Engineer: The binder covers a largely hydrophobic, helical surface of a DUF2867 domain-containing protein from Actinomycetota.

The target sequence is MTVVRTHDIPAPARALSSLDTIDYADHFTLATDAEATAEQWARAMFGNVPSPGEILIWRFILGLRLHQGRSPNTVAGWHIGARGDDWIRLEAQSWFLSGNLVVHAMAGRVSLWTFLHYDGPVGQHAWPPLSTIHRGLVPGVLRKAAARIRRRPR

Our starting 91-residue minibinder is SDEEESEELFRKIAEELERLRGNPPLFFMFFLALAGLVESERDLERLRELYEFFSPEERREFLRFARRLLSDPEGEEVLRFVEDILRRIEA

Predicted complex (target, then binder):
Amino acid sequence: MTVVRTHDIPAPARALSSLDTIDYADHFTLATDAEATAEQWARAMFGNVPSPGEILIWRFILGLRLHQGRSPNTVAGWHIGARGDDWIRLEAQSWFLSGNLVVHAMAGRVSLWTFLHYDGPVGQHAWPPLSTIHRGLVPGVLRKAAARIRRRPR
Amino acid sequence: SDEEESEELFRKIAEELERLRGNPPLFFMFFLALAGLVESERDLERLRELYEFFSPEERREFLRFARRLLSDPEGEEVLRFVEDILRRIEA
């Protein structure tokens, strides 16, 4: 399932978001035998610092305030807002958009939830076209992350 | 198959780009996002296919849009990346 209607978000997944209101959600799952912590998965998906494309979309198009440089408290400039035994929540916001990326690492699979709240019409108009690109790219992001994890020394 | 899924995604992206042509800020925003996300020669080939349908005026307007959006010092490296991509698809 790639796009999840806001009233159809499962209660356990909804509990992982920090947003009071969710205007957009999607969910991707990859079956994989690669094993890593949720944080290791998140860093494999997004990097310690964002790629030029991620800077363009997140920082300049969406206006998200991202941490500069590598930090133990950030993944690709997103703040690590919470952790559980097998999940991690990344948080970022702008004046018109608030976002969560939630990575859930379980035996035999990894998943990514994207949750967004629009704080005004700018987010409401800009994100829908970009969501088409986002949903098209996420499967590759997950597969590349799994390949990166497999290549790491044990 | 991965190849069929990739071709289906490209068709959806091409359709969305054409839908946005009547709204230049969103049209240029969408194409700029695609340019910034190029990672492979296949991505570059697909971007070139879309760019071939830009008029000369749309190409000039796009570059002005990108330069304005990314004029912040933090955007300089991203802008160089995008300009390199454009140079490669114009060749």

Analyst: That surface includes target L56, I57, F60 and I61 on one side and P129, I133 and L137 on the other, bordered by R59, R143 and K144. All structures and binding effects here are computed, not measured. Each mutation is made in the binder and compared with the parent, the best design so far.

Engineer: E74, in helix 5, lies against target R59, forms a salt bridge with it and hydrogen-bonds to Q68. Is binding preserved, improved or reduced following E74M?

Analyst: Reduced, in the prediction. Methionine rests against both residues but makes neither polar bond, which probably explains the loss.

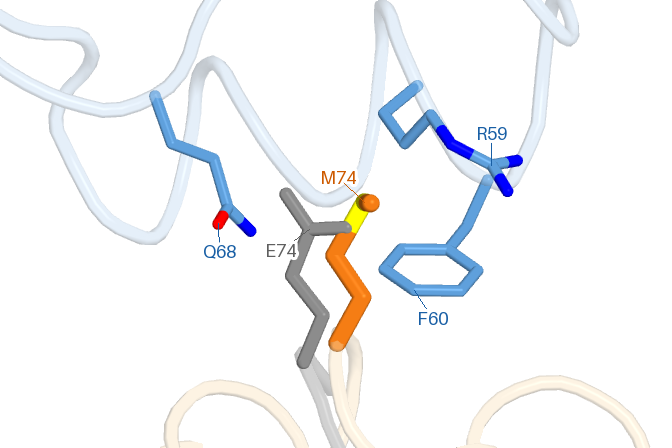
E74M beside target R59, F60 and Q68, with the old side chain gray, the new one orange and target residues blue. Here and below, any dashes link polar atoms that lie close in one sampled model; the text counts only contacts that most of the models share.

Engineer: Should E74L, replacing that same glutamate, go into the next design?

Analyst: No; it seems to undermine predicted binding severely, leaving no reliable docked arrangement. Leucine also lacks the charge, and its branched shape may adapt less easily than methionine.

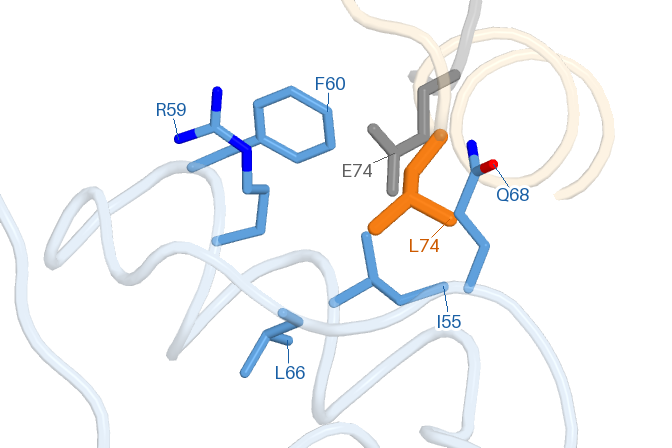
E74L with target I55, R59, F60, L66 and Q68.

Engineer: L20, in helix 1, sits against target P129. Any binding penalty from L20H?

Analyst: Yes, a predicted penalty. Histidine only grazes P129, and binder L34 and L37 lose contact with target I133 and I57, respectively. The nonpolar proline ring probably suits leucine better.

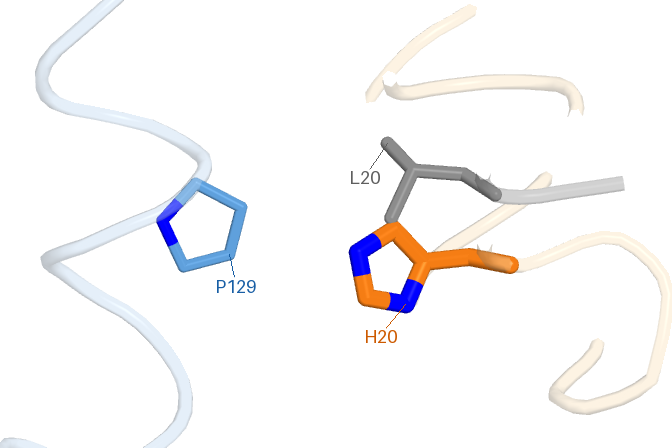
L20H beside target P129.

Engineer: L70, in helix 4, covers target L56 and F60. Were the binder to carry L70Q, how would it fare?

Analyst: Likely far worse than the parent, with no dependable complex predicted. Burying a polar amide against two greasy side chains is presumably costly.

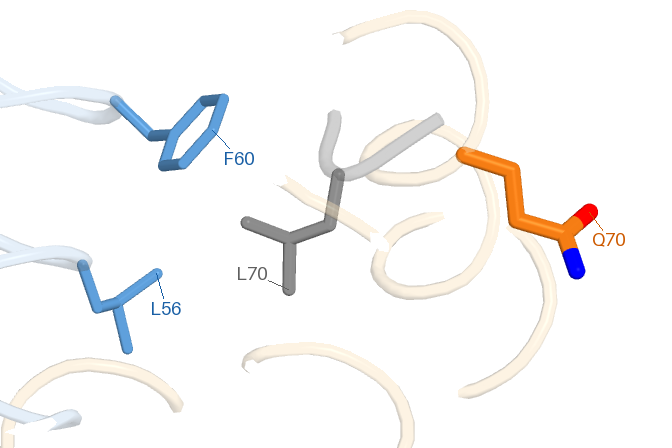
L70Q laid onto the parent's pose, with target L56 and F60.

Engineer: Its neighbour L69 also leans on target F60. Does binding get worse or better with L69R?

Analyst: Much worse, most likely; the prediction finds no convincing placement. Arginine brings charge to a hydrophobic patch, and nearby target R59 might repel it.

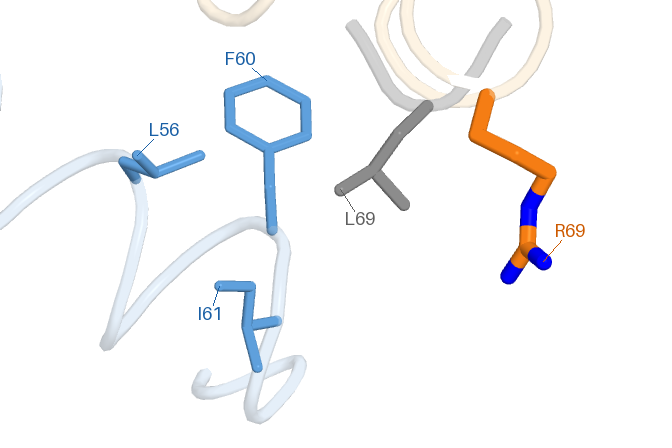
L69R laid onto the parent's pose, with target L56, F60 and I61.

Engineer: I13, in helix 1, has no consistent target contact. Is binding preserved, improved or reduced after I13A?

Analyst: Improved, by the prediction, so this mutant becomes the parent. Alanine makes no steady contact either, but binder L9 shifts from target G136 to I133, L37 also reaches I133, and L32 picks up I61. Removing bulk may let the helices settle differently.

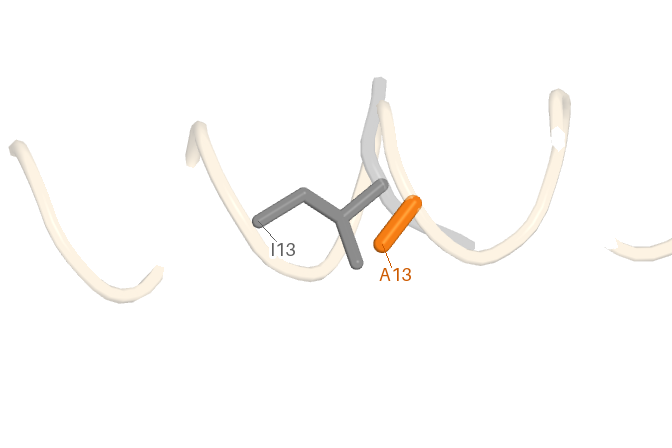
I13A, with no target residue close enough to be drawn.

Engineer: L32, in helix 2, now contacts target L56 and I61. Should we adopt L32I?

Analyst: No; it seems to undermine predicted binding badly. Isoleucine just brushes both, while binder M29 loses target L130 and E74 no longer lies against R59. The two side chains are similarly hydrophobic, so branching nearer the backbone probably spoils the fit.

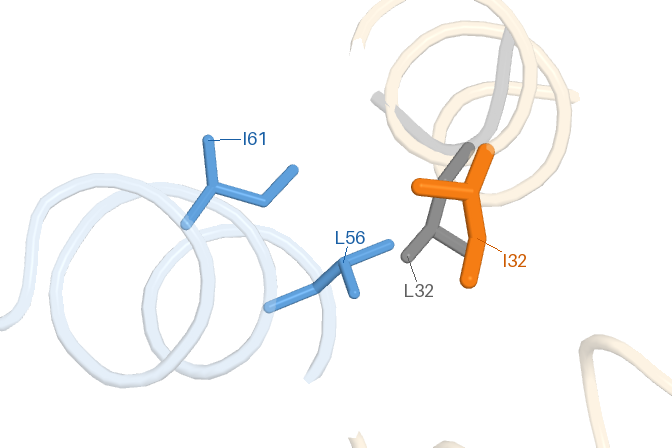
L32I beside target L56 and I61.

Engineer: Back to L70, on target L56 and F60. Any penalty from L70M?

Analyst: None predicted, and no bonus either, so leucine stays. Methionine keeps both contacts. Set beside the glutamine mutant, this suggests the position needs hydrophobicity but allows some freedom of shape.

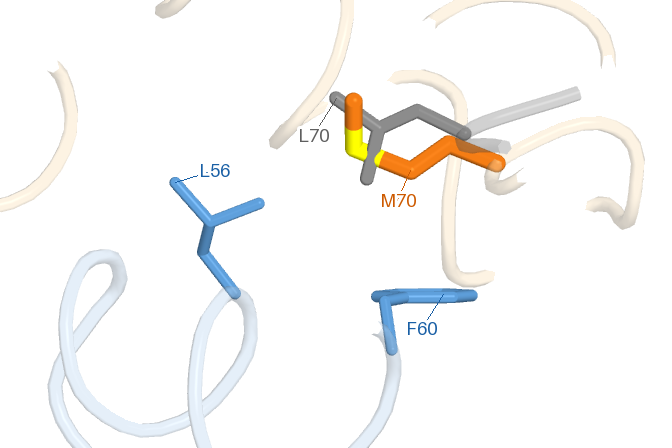
L70M beside target L56 and F60.

Engineer: L26, in helix 2, touches target A126. How would a binder carrying L26H fare?

Analyst: Likely worse than the parent. In the predicted complex, histidine only skims target H125, while binder L9 loses I133 and M29 loses L130. A polar ring may cover this spot poorly.

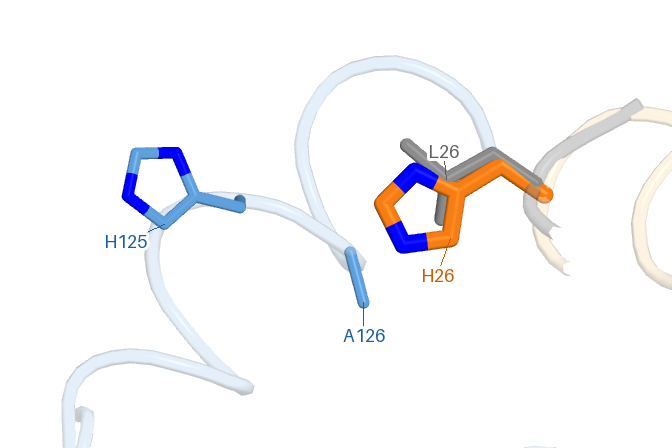
L26H beside target H125 and A126.

Engineer: E39, in a loop, forms a salt bridge with target K144. Does binding get worse or better with E39H?

Analyst: Most likely neither, by the prediction, and the parent stays. Histidine finds no lasting partner, and binder L37 loses target I133. This peripheral bridge may add little, perhaps because water competes for its charges.

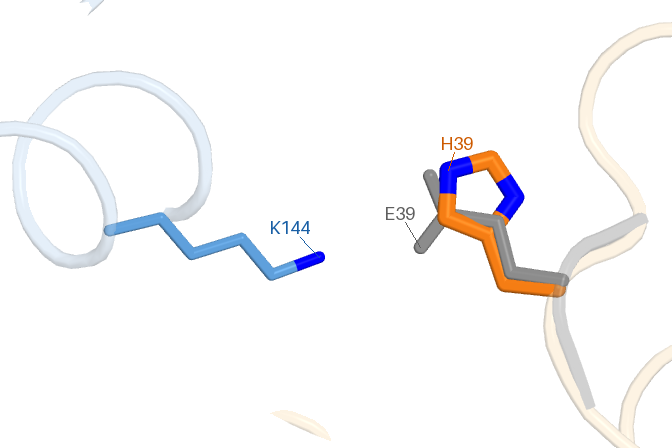
E39H beside target K144.

Engineer: A33, in helix 2, lightly touches target I57, I61, L130 and I133. Is binding preserved, improved or reduced with A33R?

Analyst: Sharply reduced, in the prediction, with no trustworthy docking. Those light contacts probably mark a tight hydrophobic enclosure that cannot take a long, charged side chain.

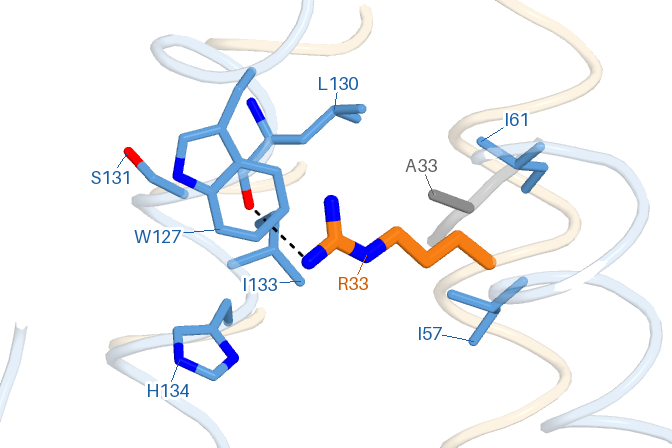
A33R among target I57, I61, W127, L130, S131, I133 and H134.

Engineer: E5, in helix 1, forms a salt bridge with target R143. Should E5H go forward?

Analyst: No; it seems to weaken predicted binding. Histidine meets target P139 and hydrogen-bonds to R143, while binder L9 loses I133. The new contacts apparently cannot make up for the charge pairing.

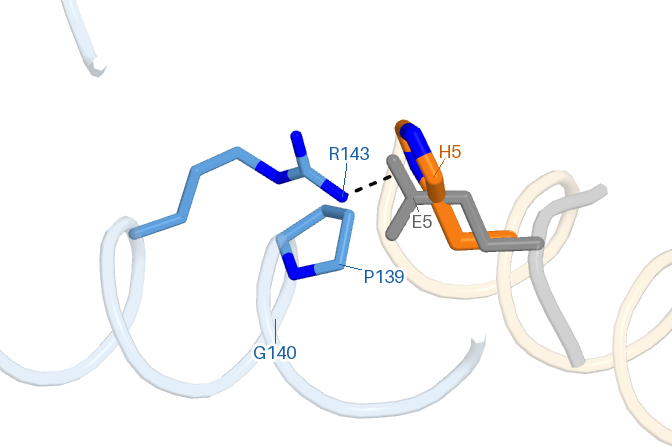
E5H beside target P139, G140 and R143.

Engineer: L37, in helix 2, rests on target I133 and L137. Any penalty from L37I?

Analyst: None; it's a large predicted bonus, and the new parent carries it along with I13A. Isoleucine keeps both partners, while binder L9 moves from target I133 to G136 and L137. The altered branching may seat both helices better, though the contacts hardly explain so large a gain.

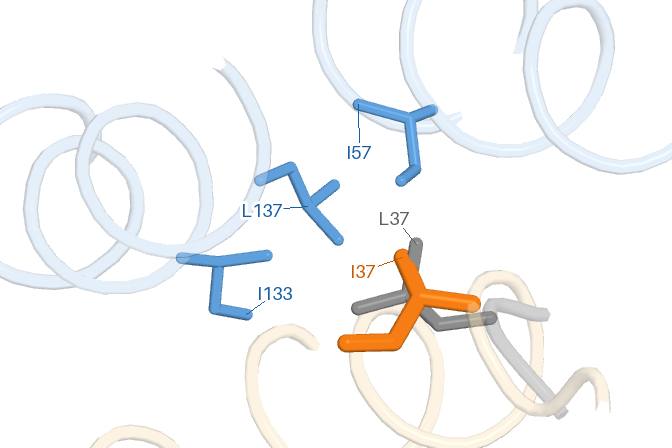
L37I beside target I57, I133 and L137.

Engineer: L34, on the same helix, also contacts target I133. How would the binder fare with L34N?

Analyst: Likely far worse than the parent. Asparagine still reaches I133 in the prediction, but binder L9 loses target G136, and M29 loses I61 and A126. A short polar residue, less suited to a helix, may unsettle the surrounding packing.

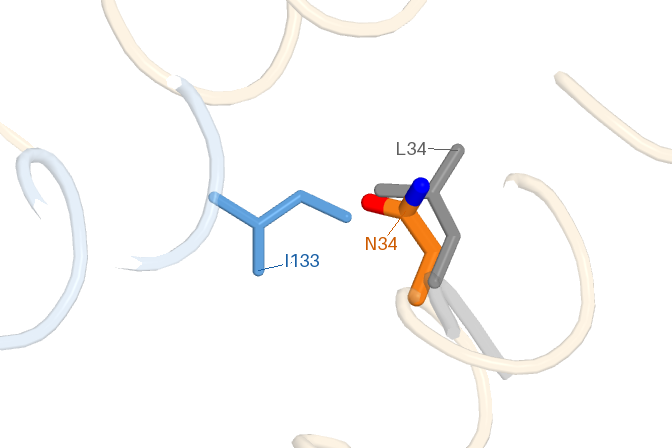
L34N beside target I133.

Engineer: In this parent, L26 lies against target H125 and A126. Does binding get worse or better with L26F?

Analyst: Most likely neither, so leucine remains. Phenylalanine keeps both predicted contacts. Since a ring fits here, histidine's trouble was probably polarity more than bulk.

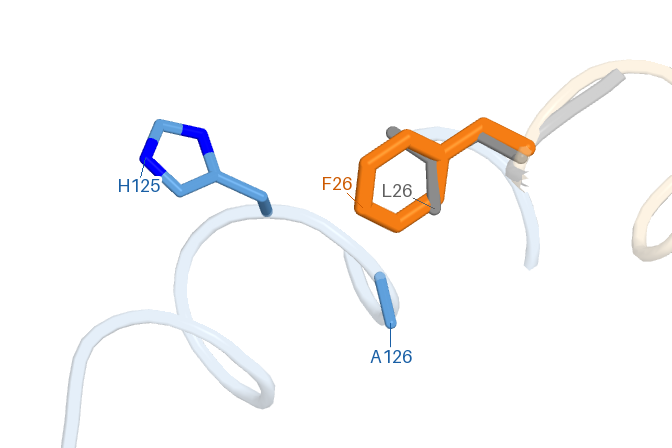
L26F beside target H125 and A126.

Engineer: K12, in helix 1, leans on target T132. Is binding preserved, improved or reduced following K12E?

Analyst: Preserved, as predicted, and the parent is unchanged. Glutamate scarcely reaches T132, suggesting that neither this contact nor the sign of the charge matters much.

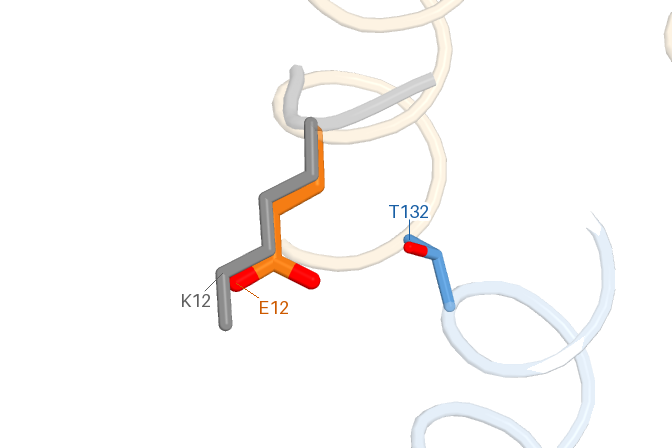
K12E beside target T132.

Engineer: A35, in helix 2, makes no regular target contact. Should A35F go into the design?

Analyst: Yes; it seems to boost predicted binding, making this mutant the parent. Phenylalanine only brushes target L56, but binder V82 now contacts L56 too. The ring may fill space beside that leucine and adjust how helix 5 sits.

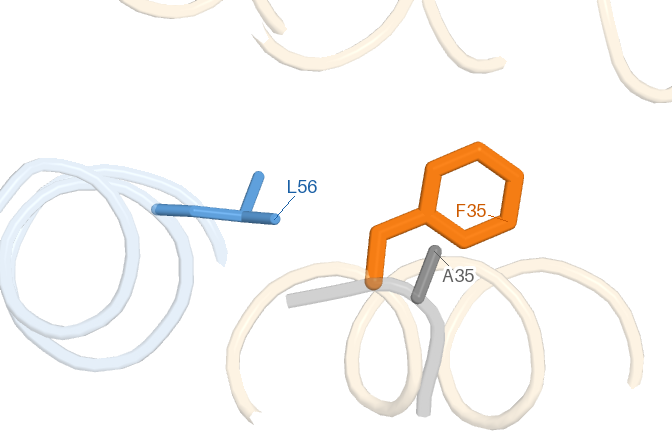
A35F beside target L56.

Engineer: Which design is best overall?

Analyst: The one combining I13A, L37I and A35F. It is predicted to bind far better than the start, with a confidently modelled interface.

Its sequence is SDEEESEELFRKAAEELERLRGNPPLFFMFFLALFGIVESERDLERLRELYEFFSPEERREFLRFARRLLSDPEGEEVLRFVEDILRRIEA

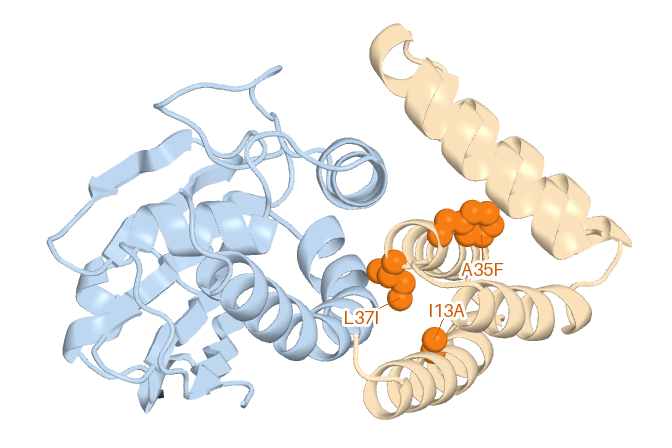
The final complex, with the target pale blue, the binder pale orange and side chains that differ from the start as orange spheres.

Engineer: What does this target want from a binder?

Analyst: The predictions favor a closely fitted hydrophobic face. Binder helix 2 supplies its middle: leucine at 32 for target L56 and I61, leucine at 34 for I133, and isoleucine at 37 for I133 and L137, with small alanine at 33. Shape counts, since the same leucine-to-isoleucine swap is strongly favored at 37 and strongly disfavored at 32. Binder M29 and F30 also make contacts, but are untested.

Around that middle, they favor nonpolar residues at binder 69 and 70 over target F60, at 20 against P129, and at 26 by A126. Methionine is tolerated at 70 and phenylalanine at 26. Away from the main contacts, less bulk at 13 and more at 35 both appear helpful.

At the rim, they favor binder E74 facing target R59 and Q68, and E5 facing R143, while E39 and K12 look replaceable. The things to avoid are removing those two favored glutamates, crowding position 33, and putting polar or charged side chains on the hydrophobic face.